The target is the helix-turn-helix domain of a resolvase from Eubacteriales.

Target sequence: MECQEKEEAIKKYIVYMNETNNDKCLEMVDCVKLTDEKARENIKEIGKLQNISDIQRLDKERRNIILKKAKEIEGISILQISRVTGINRTAVMKA

Starting nanobody, numbered sequentially along the chain: QVQLQESGGGLVQPGGSLRLSCAASGTSDHLYRMGWYRQAPGKERELVASISLSGNTEYAESVEGRFTISRDNVKNTLYLQMNSLKPEDTAMYYCRDRIYGSWGQGTQVTVSS

Predicted structure:
Amino acid sequence: MECQEKEEAIKKYIVYMNETNNDKCLEMVDCVKLTDEKARENIKEIGKLQNISDIQRLDKERRNIILKKAKEIEGISILQISRVTGINRTAVMKA
Amino acid sequence: QVQLQESGGGLVQPGGSLRLSCAASGTSDHLYRMGWYRQAPGKERELVASISLSGNTEYAESVEGRFTISRDNVKNTLYLQMNSLKPEDTAMYYCRDRIYGSWGQGTQVTVSS
């Protein structure tokens, strides 16, 4: 899922069209991606975990504190957190 | 979000030293992975030094041996000790939270006779 400038971000295009009478092309927007490797390292540092999978074995209170902080990581998405931690998307969202 | 405030910049002669500080405030109870960056006129902003929560450090080649990054986890403060300063170190220096992406407003370092 690379950040793509024009063909898939139809929703971004709609917002852009509503915003300006003098077009700013979506292709000029810089895109930041966080690799799964960096996501794992950042979440491990936040949670003081040796392995990313250890988060699955934490009690719910401690796990949710880590997930809540993880959602604030620059460039991260709920889907990415779910993928790298193995915790289902709904639980990540509700954390 | 954490709020970051740099201080300690100034005008110094070549060969001199400065110590930059970055105070953190806001909702964070810890500084995690942090870094110092700099931007010289006409150049892109570059990473100068980084430090993890556990204290692991990395440095740009241009400053290794002369600059030391450190942290005080009790005060939530990040430091950059800059020794043997050169005119090429002249830049605006920024503190950054490398996990949450927050930037400070910067402190100017000018090395000139």

Every structure and outcome here is a computed prediction about the interface, and none has been measured in an experiment.

The first mutant, L53Y/G101D, ranks worse than the starting nanobody. In the binder's CDR2, L53 rests against target E45 and makes a backbone hydrogen bond to it, while G101 in CDR3 just grazes target E74. The mutant cannot be placed reliably on the target, so its contacts are unknown. An aspartate near E74 could be repelled, but the larger ring at position 53 may also contribute.

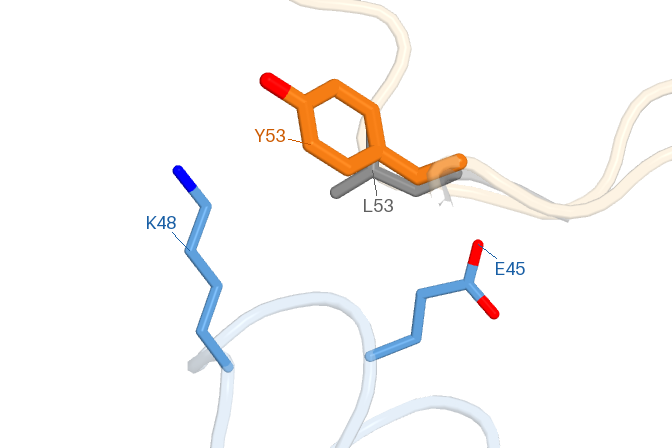
L53Y overlaid on the earlier pose near target E45 and K48, with the old side chain in gray, the new one in orange and target residues in blue. Dashes in these pictures mark polar contacts in a single prediction; the description keeps to bonds found in a majority of the models.

I99V/G101N brings a large predicted loss. The binder's I99 is central to the CDR3 contact: it nestles against target N42, E45, I46 and I73, and its backbone hydrogen-bonds to the backbone of target E74. No convincing complex emerges after the change. Valine keeps the branched shape but is a carbon smaller and may fill this spot less well, though its effect cannot be separated from that of G101N.

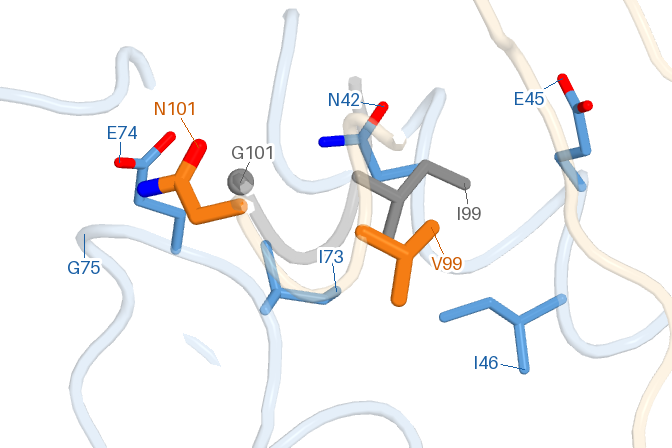
I99V/G101N superimposed on the earlier pose, among target N42, E45, I46, I73 and E74.

S52H/Y100A ranks far worse than the start. Binder S52, in CDR2, only brushes target E45, whereas Y100 in CDR3 lies against target I46, E72 and I73. The mutant's position on the target is uncertain. Losing the broad tyrosine ring is a plausible cause, as is fitting a histidine where a small serine sat.

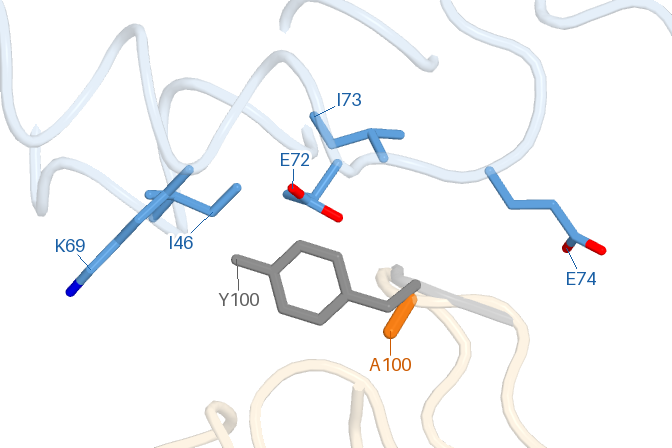
Y100A laid onto the earlier pose, with target I46, E72 and I73.

On its own, I99L is expected to hurt badly. The isoleucine's snug contacts with target N42, E45, I46 and I73 give way to a model with no dependable binding geometry. Leucine has the same size and a similar greasiness, but it branches one carbon farther from the backbone. That suggests this part of the target is sensitive to the exact shape of the side chain.

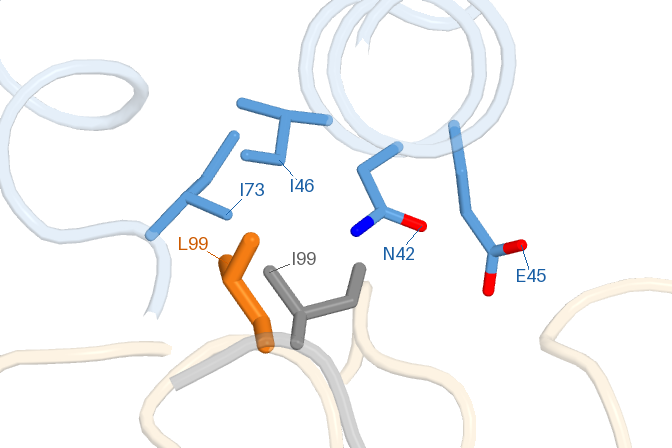
I99L on the earlier pose, surrounded by target N42, E45, I46 and I73.

With Y100L/G101S, the predicted loss is again large. Leucine keeps position 100 hydrophobic but lacks the flat ring that meets target I46, E72 and I73, and serine adds a side chain where glycine skims target E74. The mutant finds no clear placement. Poorer packing or a less flexible CDR3 could each account for it.

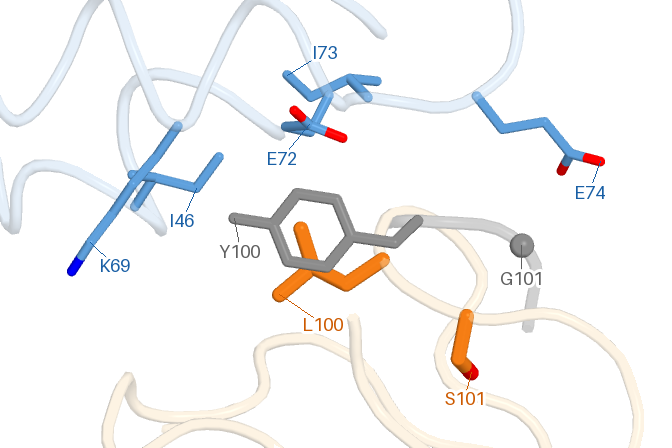
Y100L/G101S overlaid on the earlier pose beside target I46, E72, I73 and E74.

R33I/Y100W also ranks far worse. In CDR1, the binder's R33 hydrogen-bonds to target N42 and engages target E45 through a salt bridge, close packing and a backbone hydrogen bond. Isoleucine cannot offer that charge or reach, and tryptophan may be too bulky for the tyrosine's place. With no trustworthy structure for the mutant complex, neither substitution can be singled out.

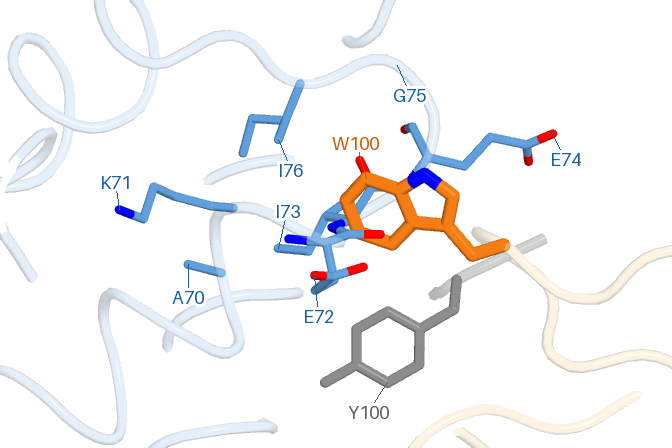
Y100W set on the earlier pose, alongside the target stretch from A70 to I76.

The triple mutant D29E/Y32L/R96K gives a large predicted loss against the start. In CDR1, binder D29 forms a salt bridge with target K69, and Y32 hydrogen-bonds to that lysine while leaning on target E45 and I46. In CDR3, R96 pairs with target E74. The substitutions preserve both charges and a hydrophobic side chain at 32, yet the mutant does not dock convincingly. The contacts offer no clear reason for so steep a drop.

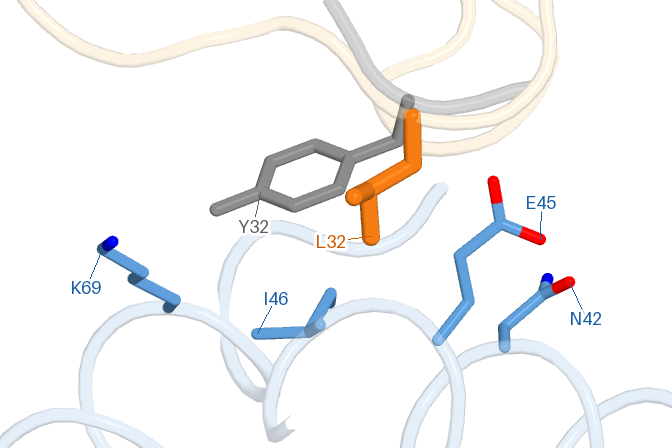
Y32L superimposed on the earlier pose near target N42, E45, I46 and K69.

S52A/R98M ranks better and becomes the current lead. Both positions are peripheral: alanine at 52 brushes target E45 as the serine did, and methionine at 98, in CDR3, gives up the arginine's faint contact with target N42. Nearby, binder I99 stops packing against target E45 and I73. These contacts do not explain the gain. An effect on the nanobody's own loops is possible, and either substitution could be responsible.

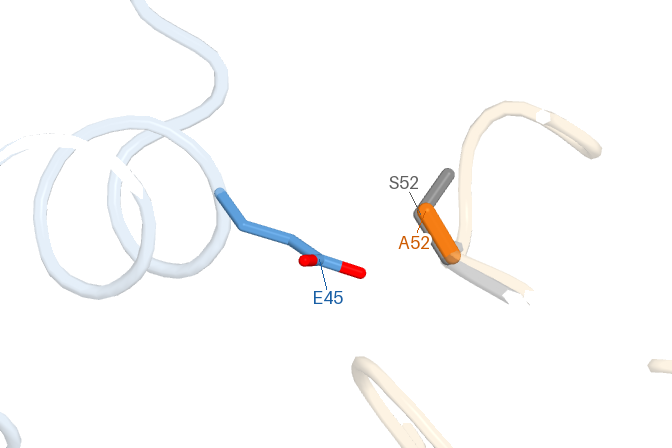
S52A next to target E45, with the old binder laid onto the new pose.

Adding I99L/Y100Q/G101S to the current lead is expected to hurt severely. In the lead, I99 sits against target N42 and I46, Y100 against target E72 and I73, and G101 at the edge of target E74. Rewriting the whole stretch leaves no well-defined complex. I99L was already costly alone in the starting design, and swapping an aromatic ring for polar glutamine may compound the problem.

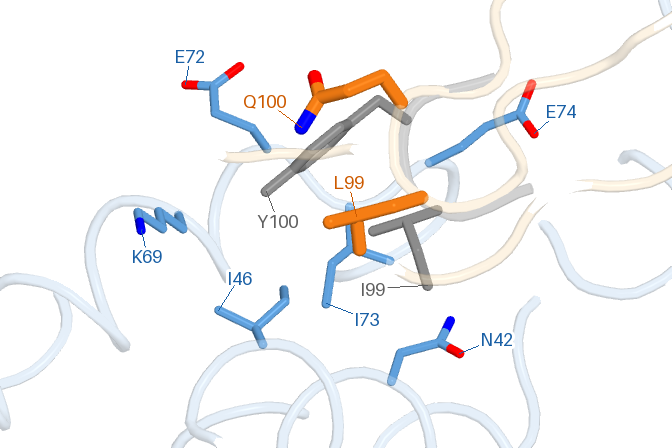
I99L/Y100Q on the earlier pose, with target N42, I46, E72, I73 and E74.

R96P ranks far worse than the current lead. It removes the positive charge that the binder pairs with target E74, and the nanobody no longer has a credible position on the target. Proline also restricts the backbone and lacks an amide hydrogen, so the loss could reflect a distorted base of CDR3 as well as the missing salt bridge.

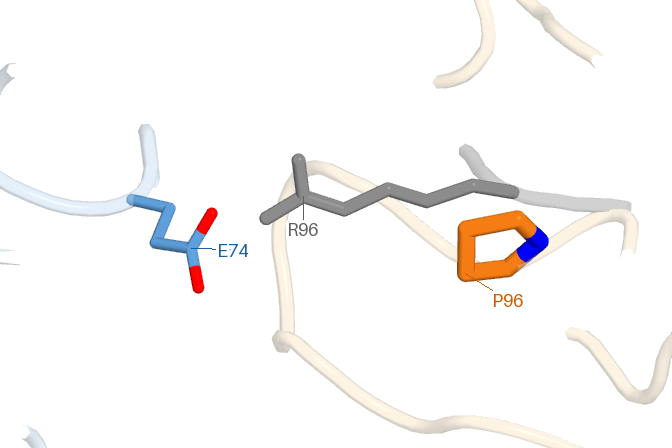
R96P overlaid on the earlier pose, opposite target E74.

A large predicted loss follows from G101Y alone. The glycine makes only glancing contact with target E74, yet with tyrosine in its place the binding arrangement becomes uncertain. A residue can evidently matter while touching very little. Glycine may allow a backbone turn that CDR3 needs, or it may simply leave room for the target's loop.

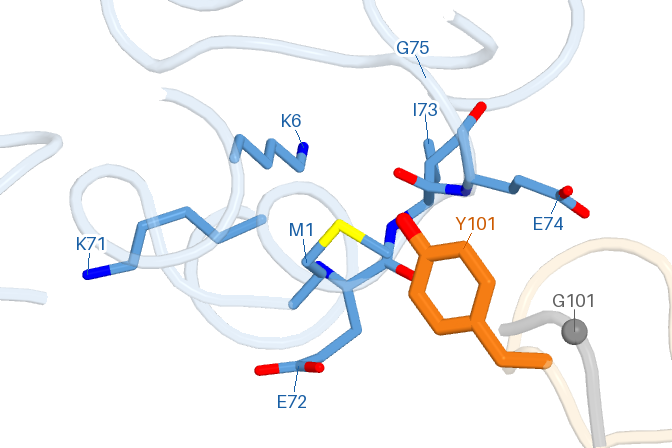
G101Y with target M1, K6 and the stretch from K71 to G75.

R33K is a predicted gain and joins S52A/R98M in the current lead. The lysine keeps the backbone hydrogen bond to target E45 but loses the arginine's salt bridge and packing there, and it comes close to the like charge of target K38. On contacts alone this looks unfavorable, so they do not account for the result. It does suggest that the salt bridge to E45 is dispensable.

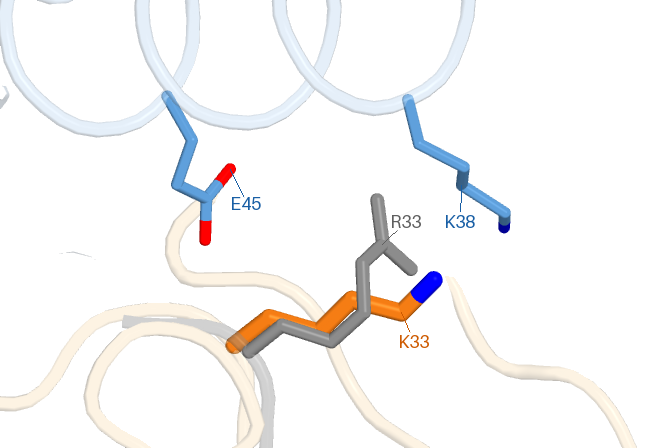
R33K shown with target K38 and E45.

A52H/I99N/G101N ranks far worse than the new lead. Polar asparagine replaces the isoleucine that fits against target N42 and I46, while larger side chains arrive at 52 and 101, on the fringes of target E45 and E74 respectively. No reliable complex results. Losing hydrophobic contact at 99 is a reasonable suspect, although crowding at either of the other positions could contribute.

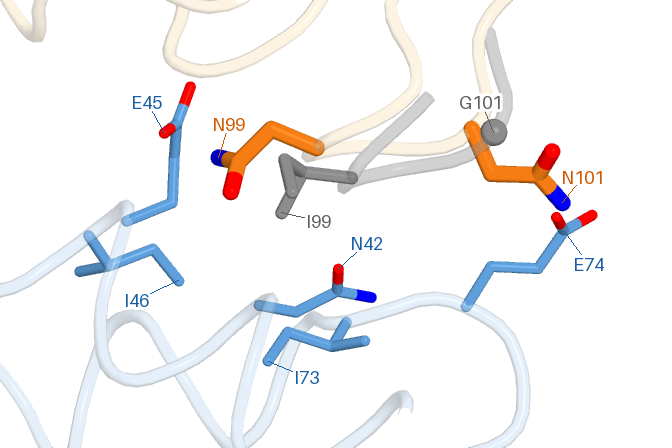
I99N/G101N laid onto the earlier pose near target N42, E45, I46 and E74.

For H30R/Y32D/Y100L, the prediction is a heavy loss. Binder H30, in CDR1, hardly reaches target K48, but the tyrosines are well engaged: Y32 with target E45, I46 and K69, and Y100 with target E72 and I73. The mutant's placement is unresolved. Aspartate at 32 would put a negative charge beside acidic E45 and hydrophobic I46, a likely mismatch, though the other substitutions cannot be ruled out.

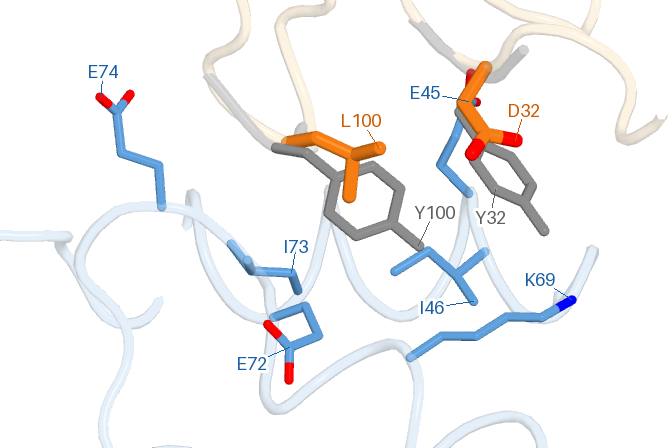
Y32D/Y100L superimposed on the earlier pose, with target E45, I46, K69, E72 and I73.

D29G/K33R/L53I ranks worse than the current lead. Glycine at 29 loses the salt bridge to target K69 and makes no lasting contact. Arginine at 33 regains its salt bridge to target E45, isoleucine at 53 adds packing against the same residue, and both keep their backbone hydrogen bonds. The extra contact with E45 is apparently not enough. The cost may come from releasing K69, from undoing the favorable R33K, or from L53I itself.

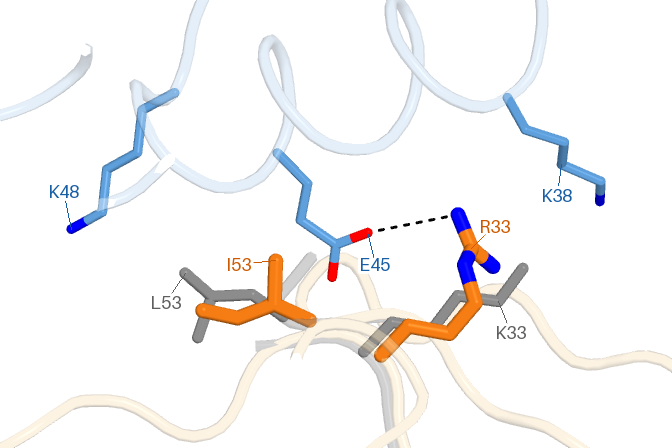
K33R/L53I beside target K38, E45 and K48.

Y32L by itself ranks about the same, so the current lead keeps its tyrosine. Leucine still rests against target E45 and I46 but cannot hydrogen-bond to target K69. Meanwhile, binder I99 picks up contact with target E45, and binder Y100 with target I46. Either the tyrosine's hydrogen bond is worth little, or the closer CDR3 packing makes up for it.

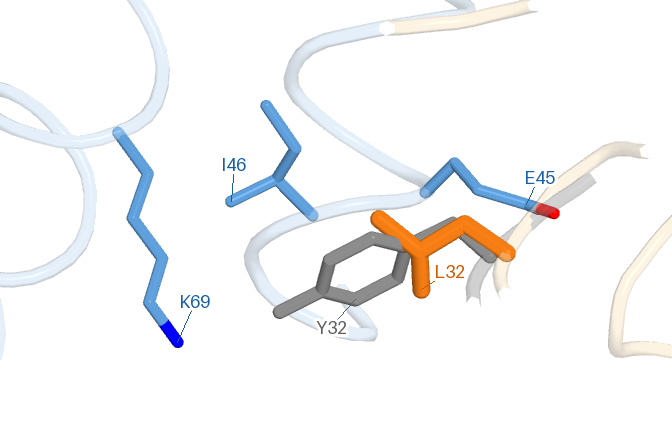
Y32L with target E45, I46 and K69.

D29W/Y32L is expected to hurt a great deal, and it yields no well-supported complex. Since Y32L alone is neutral in this lead, the tryptophan is the likely cause. It replaces a small acid paired with target K69 by a bulky, uncharged ring that cannot form the salt bridge and may crowd the site.

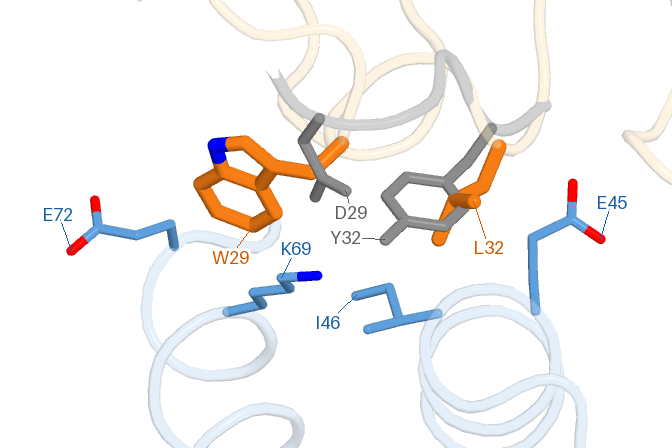
D29W/Y32L overlaid on the earlier pose near target E45, I46, K69 and E72.

D29G/Y100A produces another large predicted loss. It strips away both the binder's acidic partner for target K69 and the ring that lies against target E72 and I73, and the nanobody's position becomes unclear. Each substitution has appeared in a poorer mutant before, but neither has been tried alone, so their shares are unknown.

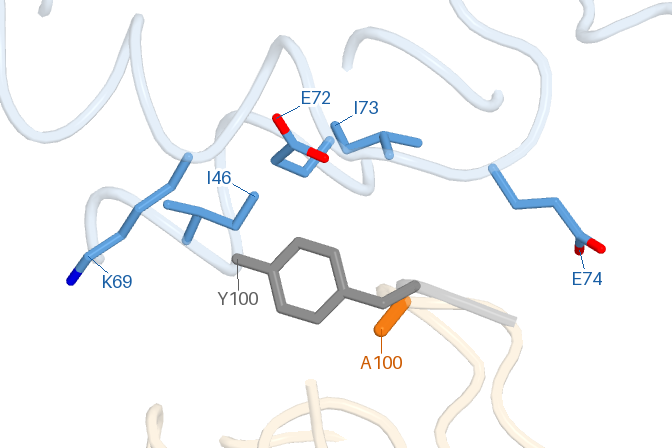
Y100A on the earlier pose, beside target I46, K69, E72 and I73.

Applied to the current lead, D29E/Y32L/R96K ranks better and is carried forward. E29 keeps the salt bridge to target K69, and K96 keeps the one to target E74. L32 stays against target E45 and I46 without the tyrosine's hydrogen bond, while binder I99 gains contact with target E45 and binder Y100 with target I46. That extra packing also appears with the neutral Y32L alone, so the gain probably involves one or both charged substitutions, perhaps through a better-matched reach.

These same substitutions rank far worse in the starting nanobody. The backgrounds differ only by R33K, S52A and R98M, which shows how strongly a predicted outcome can depend on the rest of the binder.

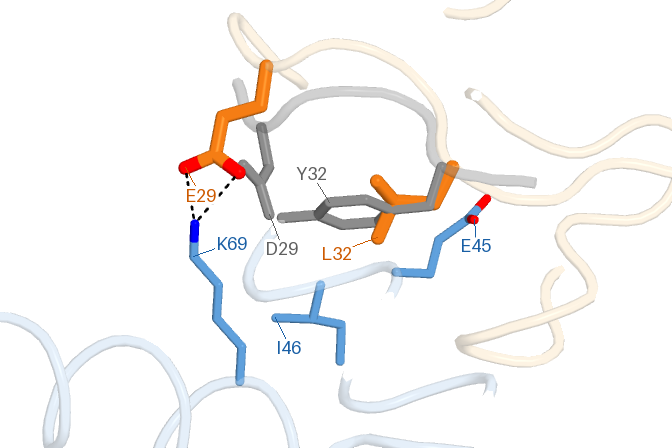
D29E/Y32L alongside target E45, I46 and K69.

The best design overall is D29E/Y32L/R33K/S52A/R96K/R98M. It ranks far better than the start, and its interface is predicted with moderate confidence.

Final sequence: QVQLQESGGGLVQPGGSLRLSCAASGTSEHLLKMGWYRQAPGKERELVASIALSGNTEYAESVEGRFTISRDNVKNTLYLQMNSLKPEDTAMYYCKDMIYGSWGQGTQVTVSS

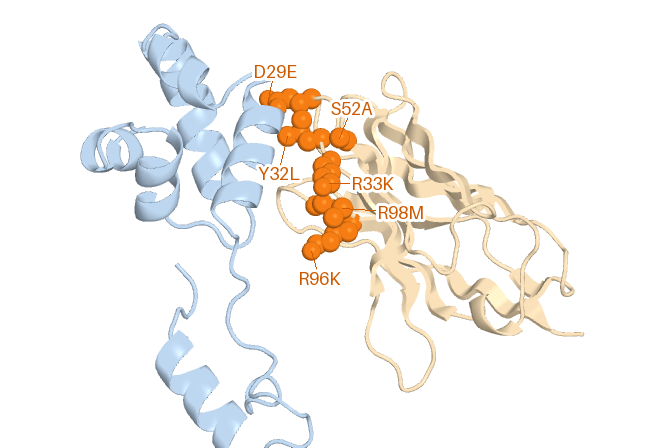
The whole final complex, with the target in pale blue, the binder in pale orange and the side chains that differ from the start as orange spheres.

Against this target, the predictions favor a hydrophobic cluster around target I46, supported by salt bridges. CDR3 supplies much of that cluster. Binder I99 fits against the helix bearing target N42, E45 and I46 and makes a backbone-to-backbone hydrogen bond with target E74, while binder Y100 covers target I46 and E72. Isoleucine, tyrosine and glycine are the preferred residues at 99, 100 and 101, since every mutant that alters this stretch ranks lower. The evidence is most direct for I99L and G101Y, as Y100 is only ever changed alongside other positions. Binder position 32 completes the cluster, and either leucine or tyrosine can serve there.

Around it, the predictions favor an acid at binder position 29 facing target K69 and a base at 96 facing target E74. Glutamate and lysine rank best there, in combination with L32 and with K33, A52 and M98 already present. Binder K33 and L53 hold target E45 through backbone hydrogen bonds, and lysine is preferred to arginine at 33 even though it gives up a salt bridge.

The changes to avoid are reshaping I99, adding bulk at G101 and putting proline at 96. On the less direct evidence of combined substitutions, the predictions also disfavor replacing Y100, removing the acid at 29, and placing aspartate at 32 or histidine at 52. What they reward is an intact I99, Y100 and G101, with modest substitutions around them that preserve the charge pairs to target K69 and E74.